Recognition of a bacterial MoaD/ThiS family protein by a nanobody

The target was a bacterial protein of the MoaD/ThiS family, whose members typically serve as small sulfur carriers.

Target sequence: MKVIVESNLHISTLFEPPMEVELEGDGSLQSLLARLNERCRSIRFLEGGSVGDDVHEIVVNGQDLFSMPQGLDTPLREGDRVKVEVYMDPLGGG

Starting nanobody: QVQLQESGGGLVQPGGSLRLSCAASGTGASLKFMGWYRQAPGKERELVASIYGGGGTKYAESVEGRFTISRDNVKNTLYLQMNSLKPEDTAMYYCRDLSYNSWGQGTQVTVSS

Predicted starting complex, target first:
């Protein structure tokens, strides 16, 4: 199935929202976050089975994740719109 | 599995304050993805405050400016500081670990004169 991902993150050629993301298996929100990790390795969308530290907000079809009874196990459906906002810090000096 | 236990509820006068605690135990308790919810008699359970792993917080409009969510990762405890309490804040308050979809049993807050 395919879902539409929205975000404040934009990386040319790697992560260009709004974008379609194909899900296989159980089609859960957790599986979507895992696929986003594969697409963009510099952002931790999923970490240790939980929402990663770089994520500031997740909204599914206008509903905040915290309002969803199944949490990360929430099943997604064809055409669902998932907004994943990330914490955008300046790059660390080195 | 994470187990959650709320405490700190009670009877308080309008304008008063309470601090709720949610003690987390069990394997994997991290408090990174936590929320406080409440349910008044005859109403749906509603989200009151949430906190993400990076420290970002969000609040229901009805409590913004009055309530503060925080966590202490050393004590594995989530807090809800509730100031300027109103009768409409009367409810059973629950904490939730969203990563494991675990709920506490709740603590009652009653605001009345």
């Amino acid at each position: 199935m395919k879902v539409i991902v929205e975000s404040n993150l934009h990386i040319s050629t790697l992560f260009e929202p709004p974008m379609e993301v194909e899900l296989e298996g159980d089609g859960s929100l957790q599986s979507l976050l895992a696929r986003l990790n594969e697409r963009c390795r510099s952002i931790r969308f999923l970490e240790g089975g939980s929402v990663g530290d770089d994520v500031h907000e997740i909204v599914v079809n206008g509903q905040d994740l915290f309002s969803m009874p199944q949490g990360l196990d929430t099943p997604l459906r064809e055409g669902d719109r998932v907004k994943v906002e990330v914490y955008m810090d300046p790059l660390g000096g080195g | 599995q994470v187990q959650l236990q709320e405490s700190g509820g009670g009877l308080v006068q309008p304008g008063g304050s309470l601090r709720l605690s949610c003690a987390a135990s069990g394997t994997g308790a991290s408090l990174k993805f936590m929320g406080w919810y409440r349910q008044a008699p005859g109403k749906e359970r509603e989200l009151v405050a949430s906190i993400y792993g990076g420290g970002g917080t969000k609040y229901a409009e009805s409590v913004e400016g009055r309530f503060t969510i925080s966590r202490d990762n050393v004590k594995n405890t989530l807090y809800l500081q509730m100031n300027s309490l109103k009768p409409e804040d009367t409810a059973m308050y629950y904490c939730r670990d969203l990563s494991y979809n675990s709920w506490g049993q709740g603590t009652q807050v009653t605001v009345s004169s």

The target's site ran from a loop bearing Ser50, Val51 and Asp53, through His56, Glu57 and Asp64, to a helix bearing Leu65 and Phe66 and the loop beyond. Numbering was sequential along each chain, following no antibody scheme. All structures and binding outcomes were predicted from modelled complexes, not measured. Every replacement was made in the binder and judged against the parent, the best design up to that point.

1. The first design was p.Ser50Ala + p.Gly53Asp + p.Arg96Phe. Binder Ser50 had rested on target Phe66, Gly53 had grazed target Asp53, and Arg96 had hydrogen-bonded to the target backbone at Phe66, Met68 and Pro69. The design was predicted to engage the target far less tightly than the parent. No reliable pose emerged. Phenylalanine cannot donate arginine's hydrogen bonds, and the new aspartate may have repelled the target's own.

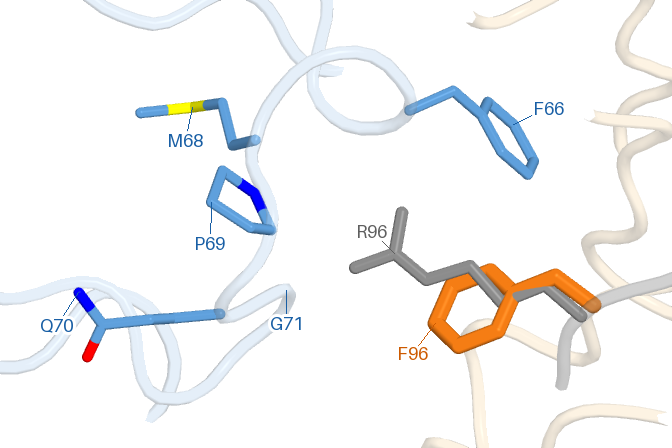
Binder p.Arg96Phe near target Phe66, Met68 and Pro69, with the old side chain gray, the new one orange and target residues blue. Dashes in these pictures mark polar contacts in a single prediction; the description keeps to bonds found in a majority of the models.

2. In p.Ser30Arg + p.Gly53Pro + p.Leu98His, binder Ser30 had lacked a steady partner, Gly53 had brushed target Asp53, and Leu98 had lain against target Leu65 and Phe66. This was a binder of about equal predicted strength, and the parent stayed. Arg30 found no lasting contact, Pro53 met target Val51, Gly52 and Asp53, and His98 kept only Phe66. Binder Tyr52 gained contacts while Tyr37 and Arg96 lost some, so the changes may have cancelled.

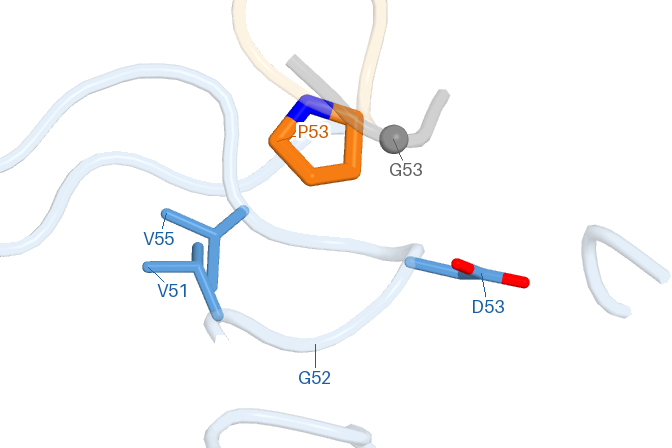
Binder p.Gly53Pro beside target Val51, Gly52 and Asp53.

3. The replacements p.Arg96Trp + p.Asn101Phe altered two CDR3 residues that had hydrogen-bonded to the target backbone, Arg96 at Phe66, Met68 and Pro69, and Asn101 at Pro69. In silico, they lowered affinity sharply. The binder had no dependable placement, probably because bulky rings were poor partners for exposed polar backbone.

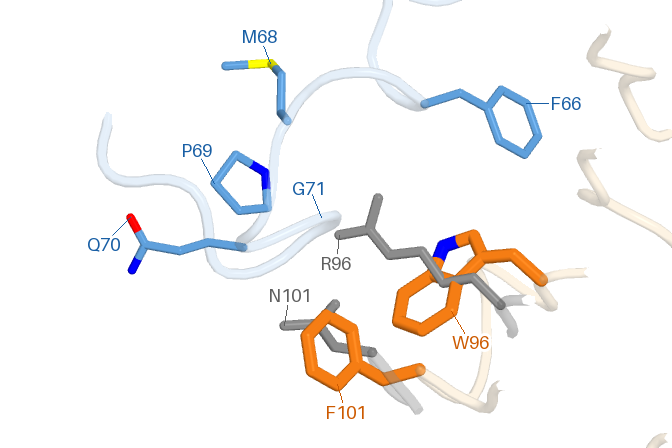
Binder p.Arg96Trp + p.Asn101Phe near target Phe66, Met68 and Pro69.

4. Before p.Phe33Tyr + p.Ile51Pro, binder Phe33 had leaned on target Val51, and Ile51 had scarcely reached target Phe66. The pair greatly weakened predicted binding, leaving the pose uncertain. Proline lacks a backbone NH and may have disturbed the strand entering CDR2, although the tyrosine's share could not be separated.

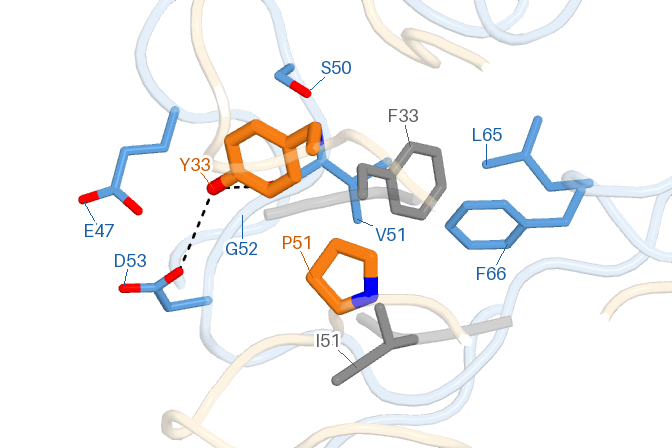
Binder p.Phe33Tyr + p.Ile51Pro near target Val51 and Phe66.

5. Next came p.Tyr52Arg + p.Ser99Tyr. Binder Tyr52 had covered target Val55, His56, Glu57 and Phe66 and bonded to the Ile58 backbone, while Ser99 had hydrogen-bonded to target Ser50. The variant was expected to roughly equal the parent, which was retained. Arg52 held target His56 and Phe66 and formed a salt bridge with Asp64. Tyr99 bonded to target Gln30 and lay on Gly49, Ser50 and Leu72. These gains apparently just repaid the loss of the original ring.

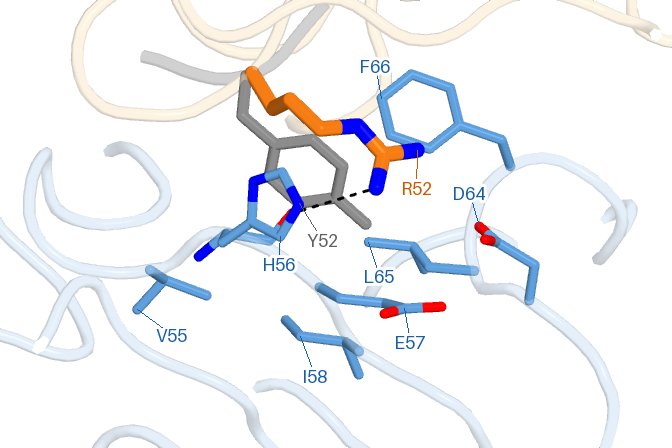
Binder p.Tyr52Arg among target His56, Asp64 and Phe66.

6. In p.Gly54Arg + p.Lys58His, binder Gly54 had only skimmed target Asp53, whereas Lys58 had formed salt bridges with target Glu57 and Asp64. Predicted affinity came out ahead, and this design became the parent. Arg54 paired with target Asp54 and lay along Asp53, Tyr87 and Pro90. His58 stayed against target Glu57 and bonded to the His56 backbone. A long cation reaching an acidic loop plausibly helped, though neither replacement was tried alone.

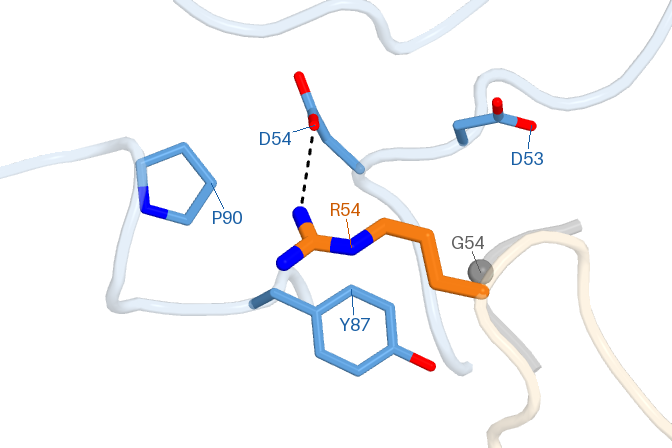
Binder p.Gly54Arg with target Asp53, Asp54, Tyr87 and Pro90.

7. The design p.Phe33Leu + p.Gly35Leu changed CDR1, where Phe33 had contacted target Val51 and Gly35 had just reached target Phe66. It was modelled to engage the target far less tightly than the parent. No trustworthy complex formed. A side chain at binder position 35 may have filled space that target Phe66 needed.

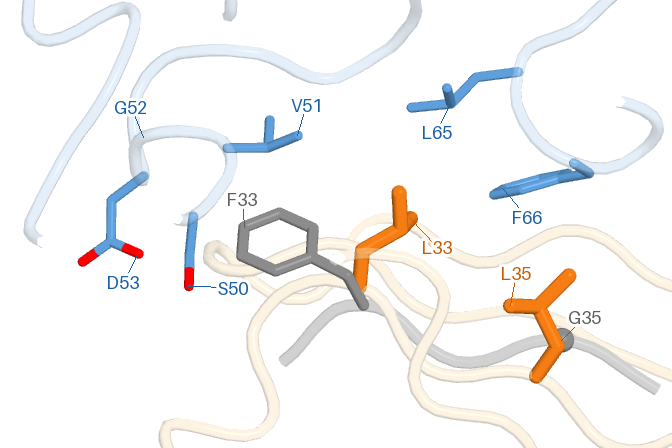
Binder p.Phe33Leu + p.Gly35Leu near target Val51 and Phe66.

8. With p.Leu98Asp + p.Asn101His, the binder exchanged a leucine lying on target Leu65 and Phe66 and an asparagine bonded to the target's Pro69 backbone. The variant was a much weaker binder by prediction, with no settled pose. Burying a carboxylate against hydrocarbon is costly, which offered a likely explanation, though the histidine may have contributed.

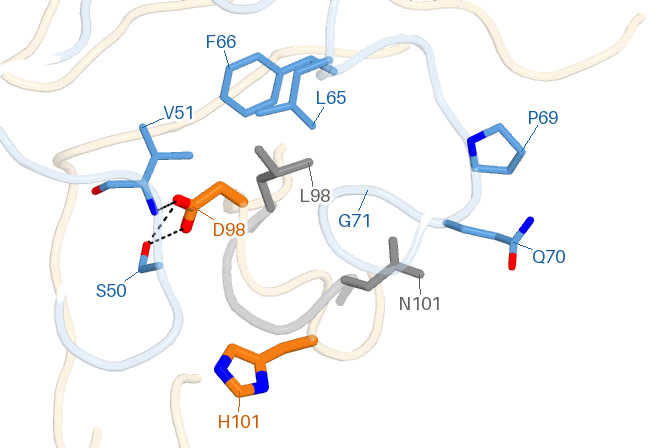
Binder p.Leu98Asp + p.Asn101His near target Leu65, Phe66 and Pro69.

9. The pair p.Gly53Pro + p.Leu98Tyr revisited the binder glycine near target Asp53 and the leucine on target Leu65 and Phe66. In silico, affinity dropped steeply, and no credible pose was found. Pro53 had been tolerated in design 2, suggesting that tyrosine was too large here, although the proline now adjoined Arg54 and might have behaved differently.

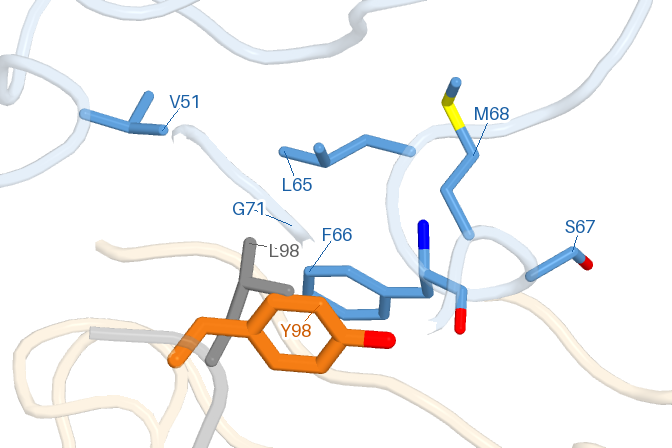
Binder p.Leu98Tyr near target Leu65 and Phe66.

10. Before p.Arg54Leu + p.His58Leu, binder Arg54 had paired with target Asp54 and touched Asp53, Tyr87 and Pro90, while His58 had met target Glu57 and the His56 backbone. The replacements strongly weakened computed binding. Leu54 kept only target Tyr87, through packing and a backbone hydrogen bond, and Leu58 hardly reached target Glu57 or Asp64. With the salt bridge gone, hydrocarbon seemed a poor match for this acidic surface.

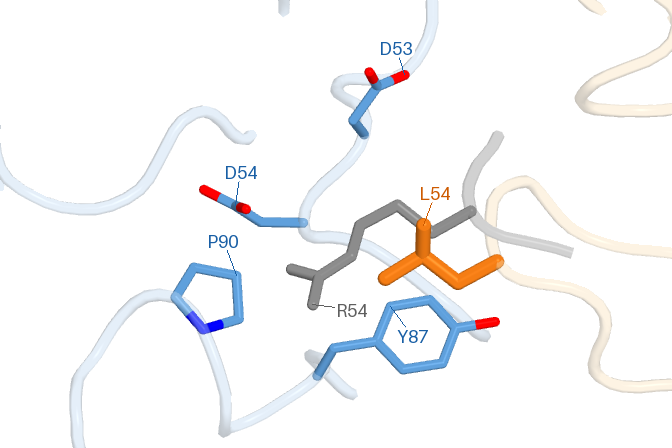
Binder p.Arg54Leu with target Asp53, Asp54 and Tyr87.

11. In p.Ser50Thr + p.His58Phe, binder Ser50 had adjoined target Phe66, and His58 had touched target Glu57 and bonded to the His56 backbone. The variant was expected to fall far short of the parent. Its placement was unresolved. Phenylalanine kept a ring but lacked histidine's hydrogen-bonding nitrogens, and the branched threonine may also have fitted poorly.

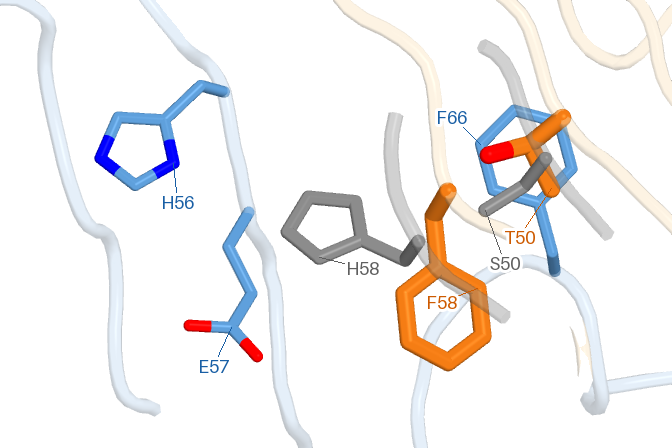
Binder p.Ser50Thr + p.His58Phe near target His56, Glu57 and Phe66.

12. The replacements p.Ser50Ala + p.Tyr52Phe each removed a hydroxyl. Binder Ser50 had touched target Phe66, while Tyr52 had spanned target Val51, Val55, His56, Glu57 and Phe66 and bonded to the Ile58 backbone. Predicted affinity came out far behind, without a convincing pose. Such small changes having so large an effect suggested that polarity mattered at one or both positions.

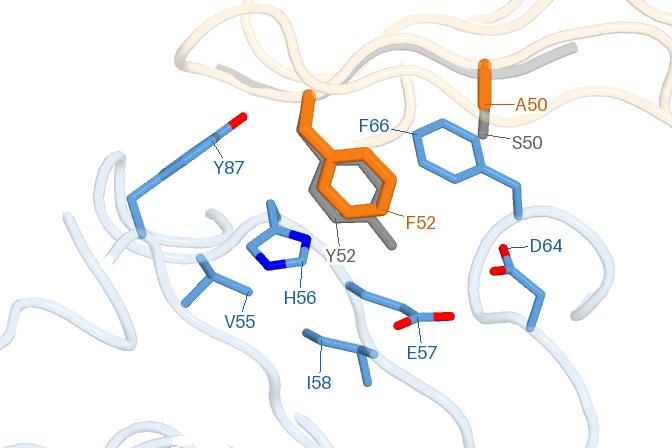
Binder p.Ser50Ala + p.Tyr52Phe near target His56, Ile58 and Phe66.

13. The design p.Tyr52Val + p.Gly56Met replaced that same broadly contacting tyrosine and a glycine whose backbone had bonded to target Tyr87. It was predicted to engage the target less tightly than the parent. Val52 retained only target His56 and Phe66, and Met56 lay on His56. Binder Arg54 gained a salt bridge with target Asp89, but His58 lost its contacts. The lost polar bonds probably outweighed the gains.

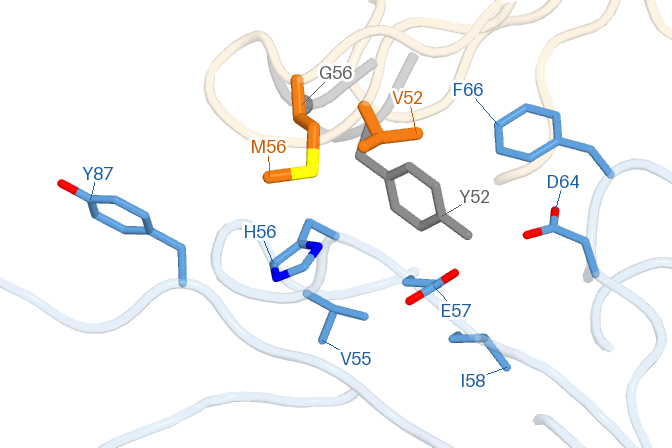
Binder p.Tyr52Val + p.Gly56Met with target His56, Phe66 and Tyr87.

14. In p.Phe33Ser + p.Gly35Tyr + p.His58Arg, binder Phe33 had met target Val51, Gly35 had bordered target Phe66, and His58 had engaged target His56 and Glu57. The variant was a far weaker binder in the model, and no firm pose resulted. Arginine looked compatible with the nearby acids, so crowding at position 35 was again a plausible cause.

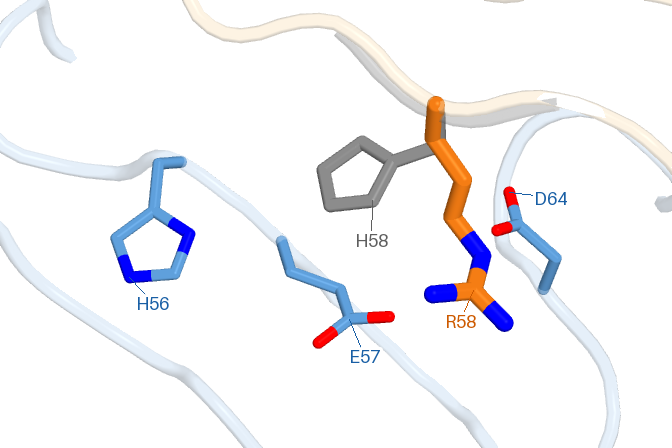
Binder p.His58Arg, laid onto the parent's pose, near target His56, Glu57 and Asp64.

15. The set p.Phe33Leu + p.Gly35Leu + p.Ser99Lys changed the binder residues beside target Val51 and Phe66, along with a serine hydrogen-bonded to target Ser50. In silico, it lowered affinity severely and gave no reliable complex. The two leucines had done likewise in design 7, so this showed only that lysine could not rescue them.

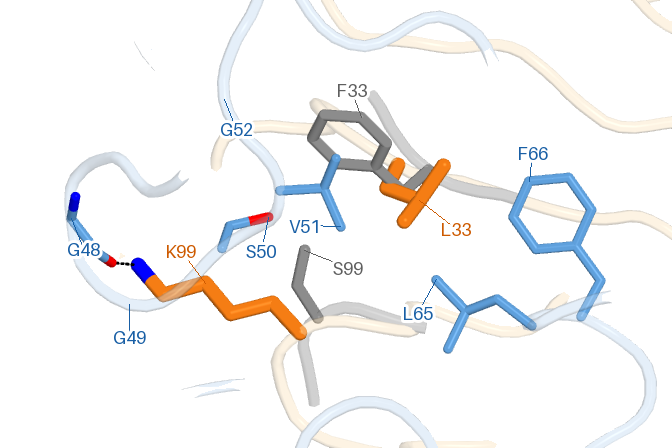
Binder p.Phe33Leu + p.Ser99Lys near target Ser50, Val51 and Phe66.

16. Before p.Ser50Lys + p.Leu98Ile, binder Ser50 and Leu98 had both touched target Phe66, and Leu98 had also met Leu65. The pair strengthened predicted binding and was carried forward. Lys50 lay against target Phe66 and formed a salt bridge with Asp64, while Ile98 preserved leucine's contacts. Binder Phe33 also reached target Val55 and Phe66. Lysine seemed well suited, offering hydrocarbon to the ring and charge to the acid, but its effect was not isolated.

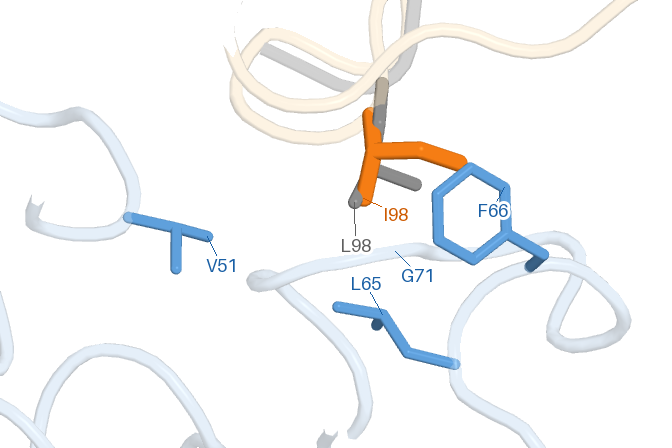
Binder p.Leu98Ile against target Leu65 and Phe66.

17. In p.Phe33Pro + p.Tyr52Asp + p.Ser99Lys, binder Phe33 had contacted target Val51, Val55 and Phe66, Tyr52 had retained target His56 and Phe66, and Ser99 had met target Ser50 and the Val51 backbone. The variant was expected to surpass the parent and took its place. Pro33 packed against target Val51 and Phe66, and Asp52 hydrogen-bonded to target Tyr87. Lys99 lay along target Gly49 and Ser50, bonding to the Gly48 backbone. The new polar bonds may have more than compensated for both lost aromatic rings.

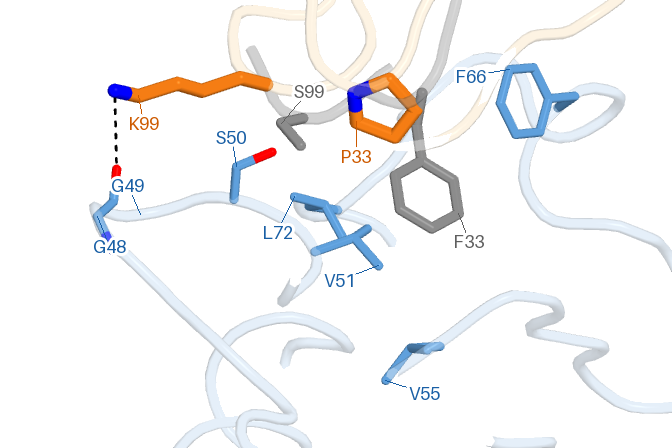
Binder p.Phe33Pro + p.Ser99Lys with target Gly48, Ser50, Val51 and Phe66.

18. With p.Lys50Asn + p.Gly53Asn + p.Gly56Glu, the binder exchanged the lysine on target Asp64 and Phe66 and the glycines grazing target Asp53 and Tyr87, respectively. Predicted affinity came out far behind the parent's, with no dependable pose. Asparagine could not preserve the salt bridge, and replacing the glycines may have strained CDR2.

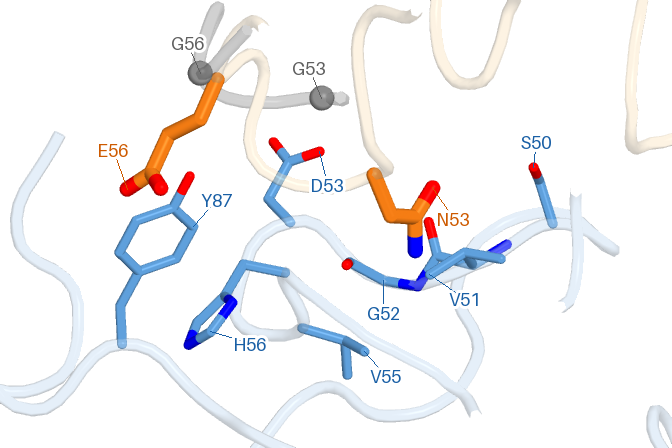
Binder p.Gly53Asn + p.Gly56Glu, laid onto the parent's pose, near target Asp53 and Tyr87.

The best was design 17, carrying p.Phe33Pro + p.Ser50Lys + p.Tyr52Asp + p.Gly54Arg + p.Lys58His + p.Leu98Ile + p.Ser99Lys. It was predicted to bind far better than the starting nanobody, with moderate confidence in the modelled interface.

Final nanobody: QVQLQESGGGLVQPGGSLRLSCAASGTGASLKPMGWYRQAPGKERELVAKIDGRGGTHYAESVEGRFTISRDNVKNTLYLQMNSLKPEDTAMYYCRDIKYNSWGQGTQVTVSS

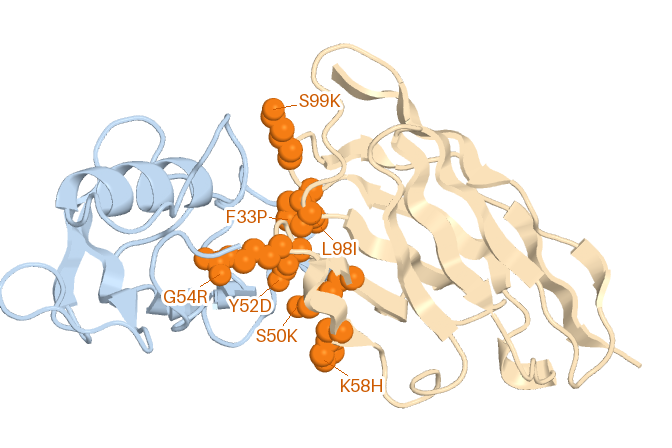
The whole final complex, with the target pale blue, the binder pale orange and side chains differing from the start as orange spheres.

The predictions favored a close hydrophobic enclosure for target Phe66, supplied by binder Pro33, Tyr37, Leu47, Ile98 and the stem of Lys50, with glycine kept at 35. Around it they favored cations facing the target's acids: binder Lys32 to Asp53, Lys50 to Asp64, and Arg54 to Asp54. Hydrogen-bond donors at binder positions 96, 99 and 101 suited the target's exposed backbone, and a polar residue at 52, finally aspartate, could engage target Tyr87.

Because replacements always came in groups, the cautions were inferences too. The predictions disfavored bulk at binder position 35, proline at 51, rings at 96 and 101, aspartate or tyrosine at 98, and purely nonpolar side chains at 52, 54 and 58. No design that replaced binder Gly53 or Gly56 was predicted to improve on its parent.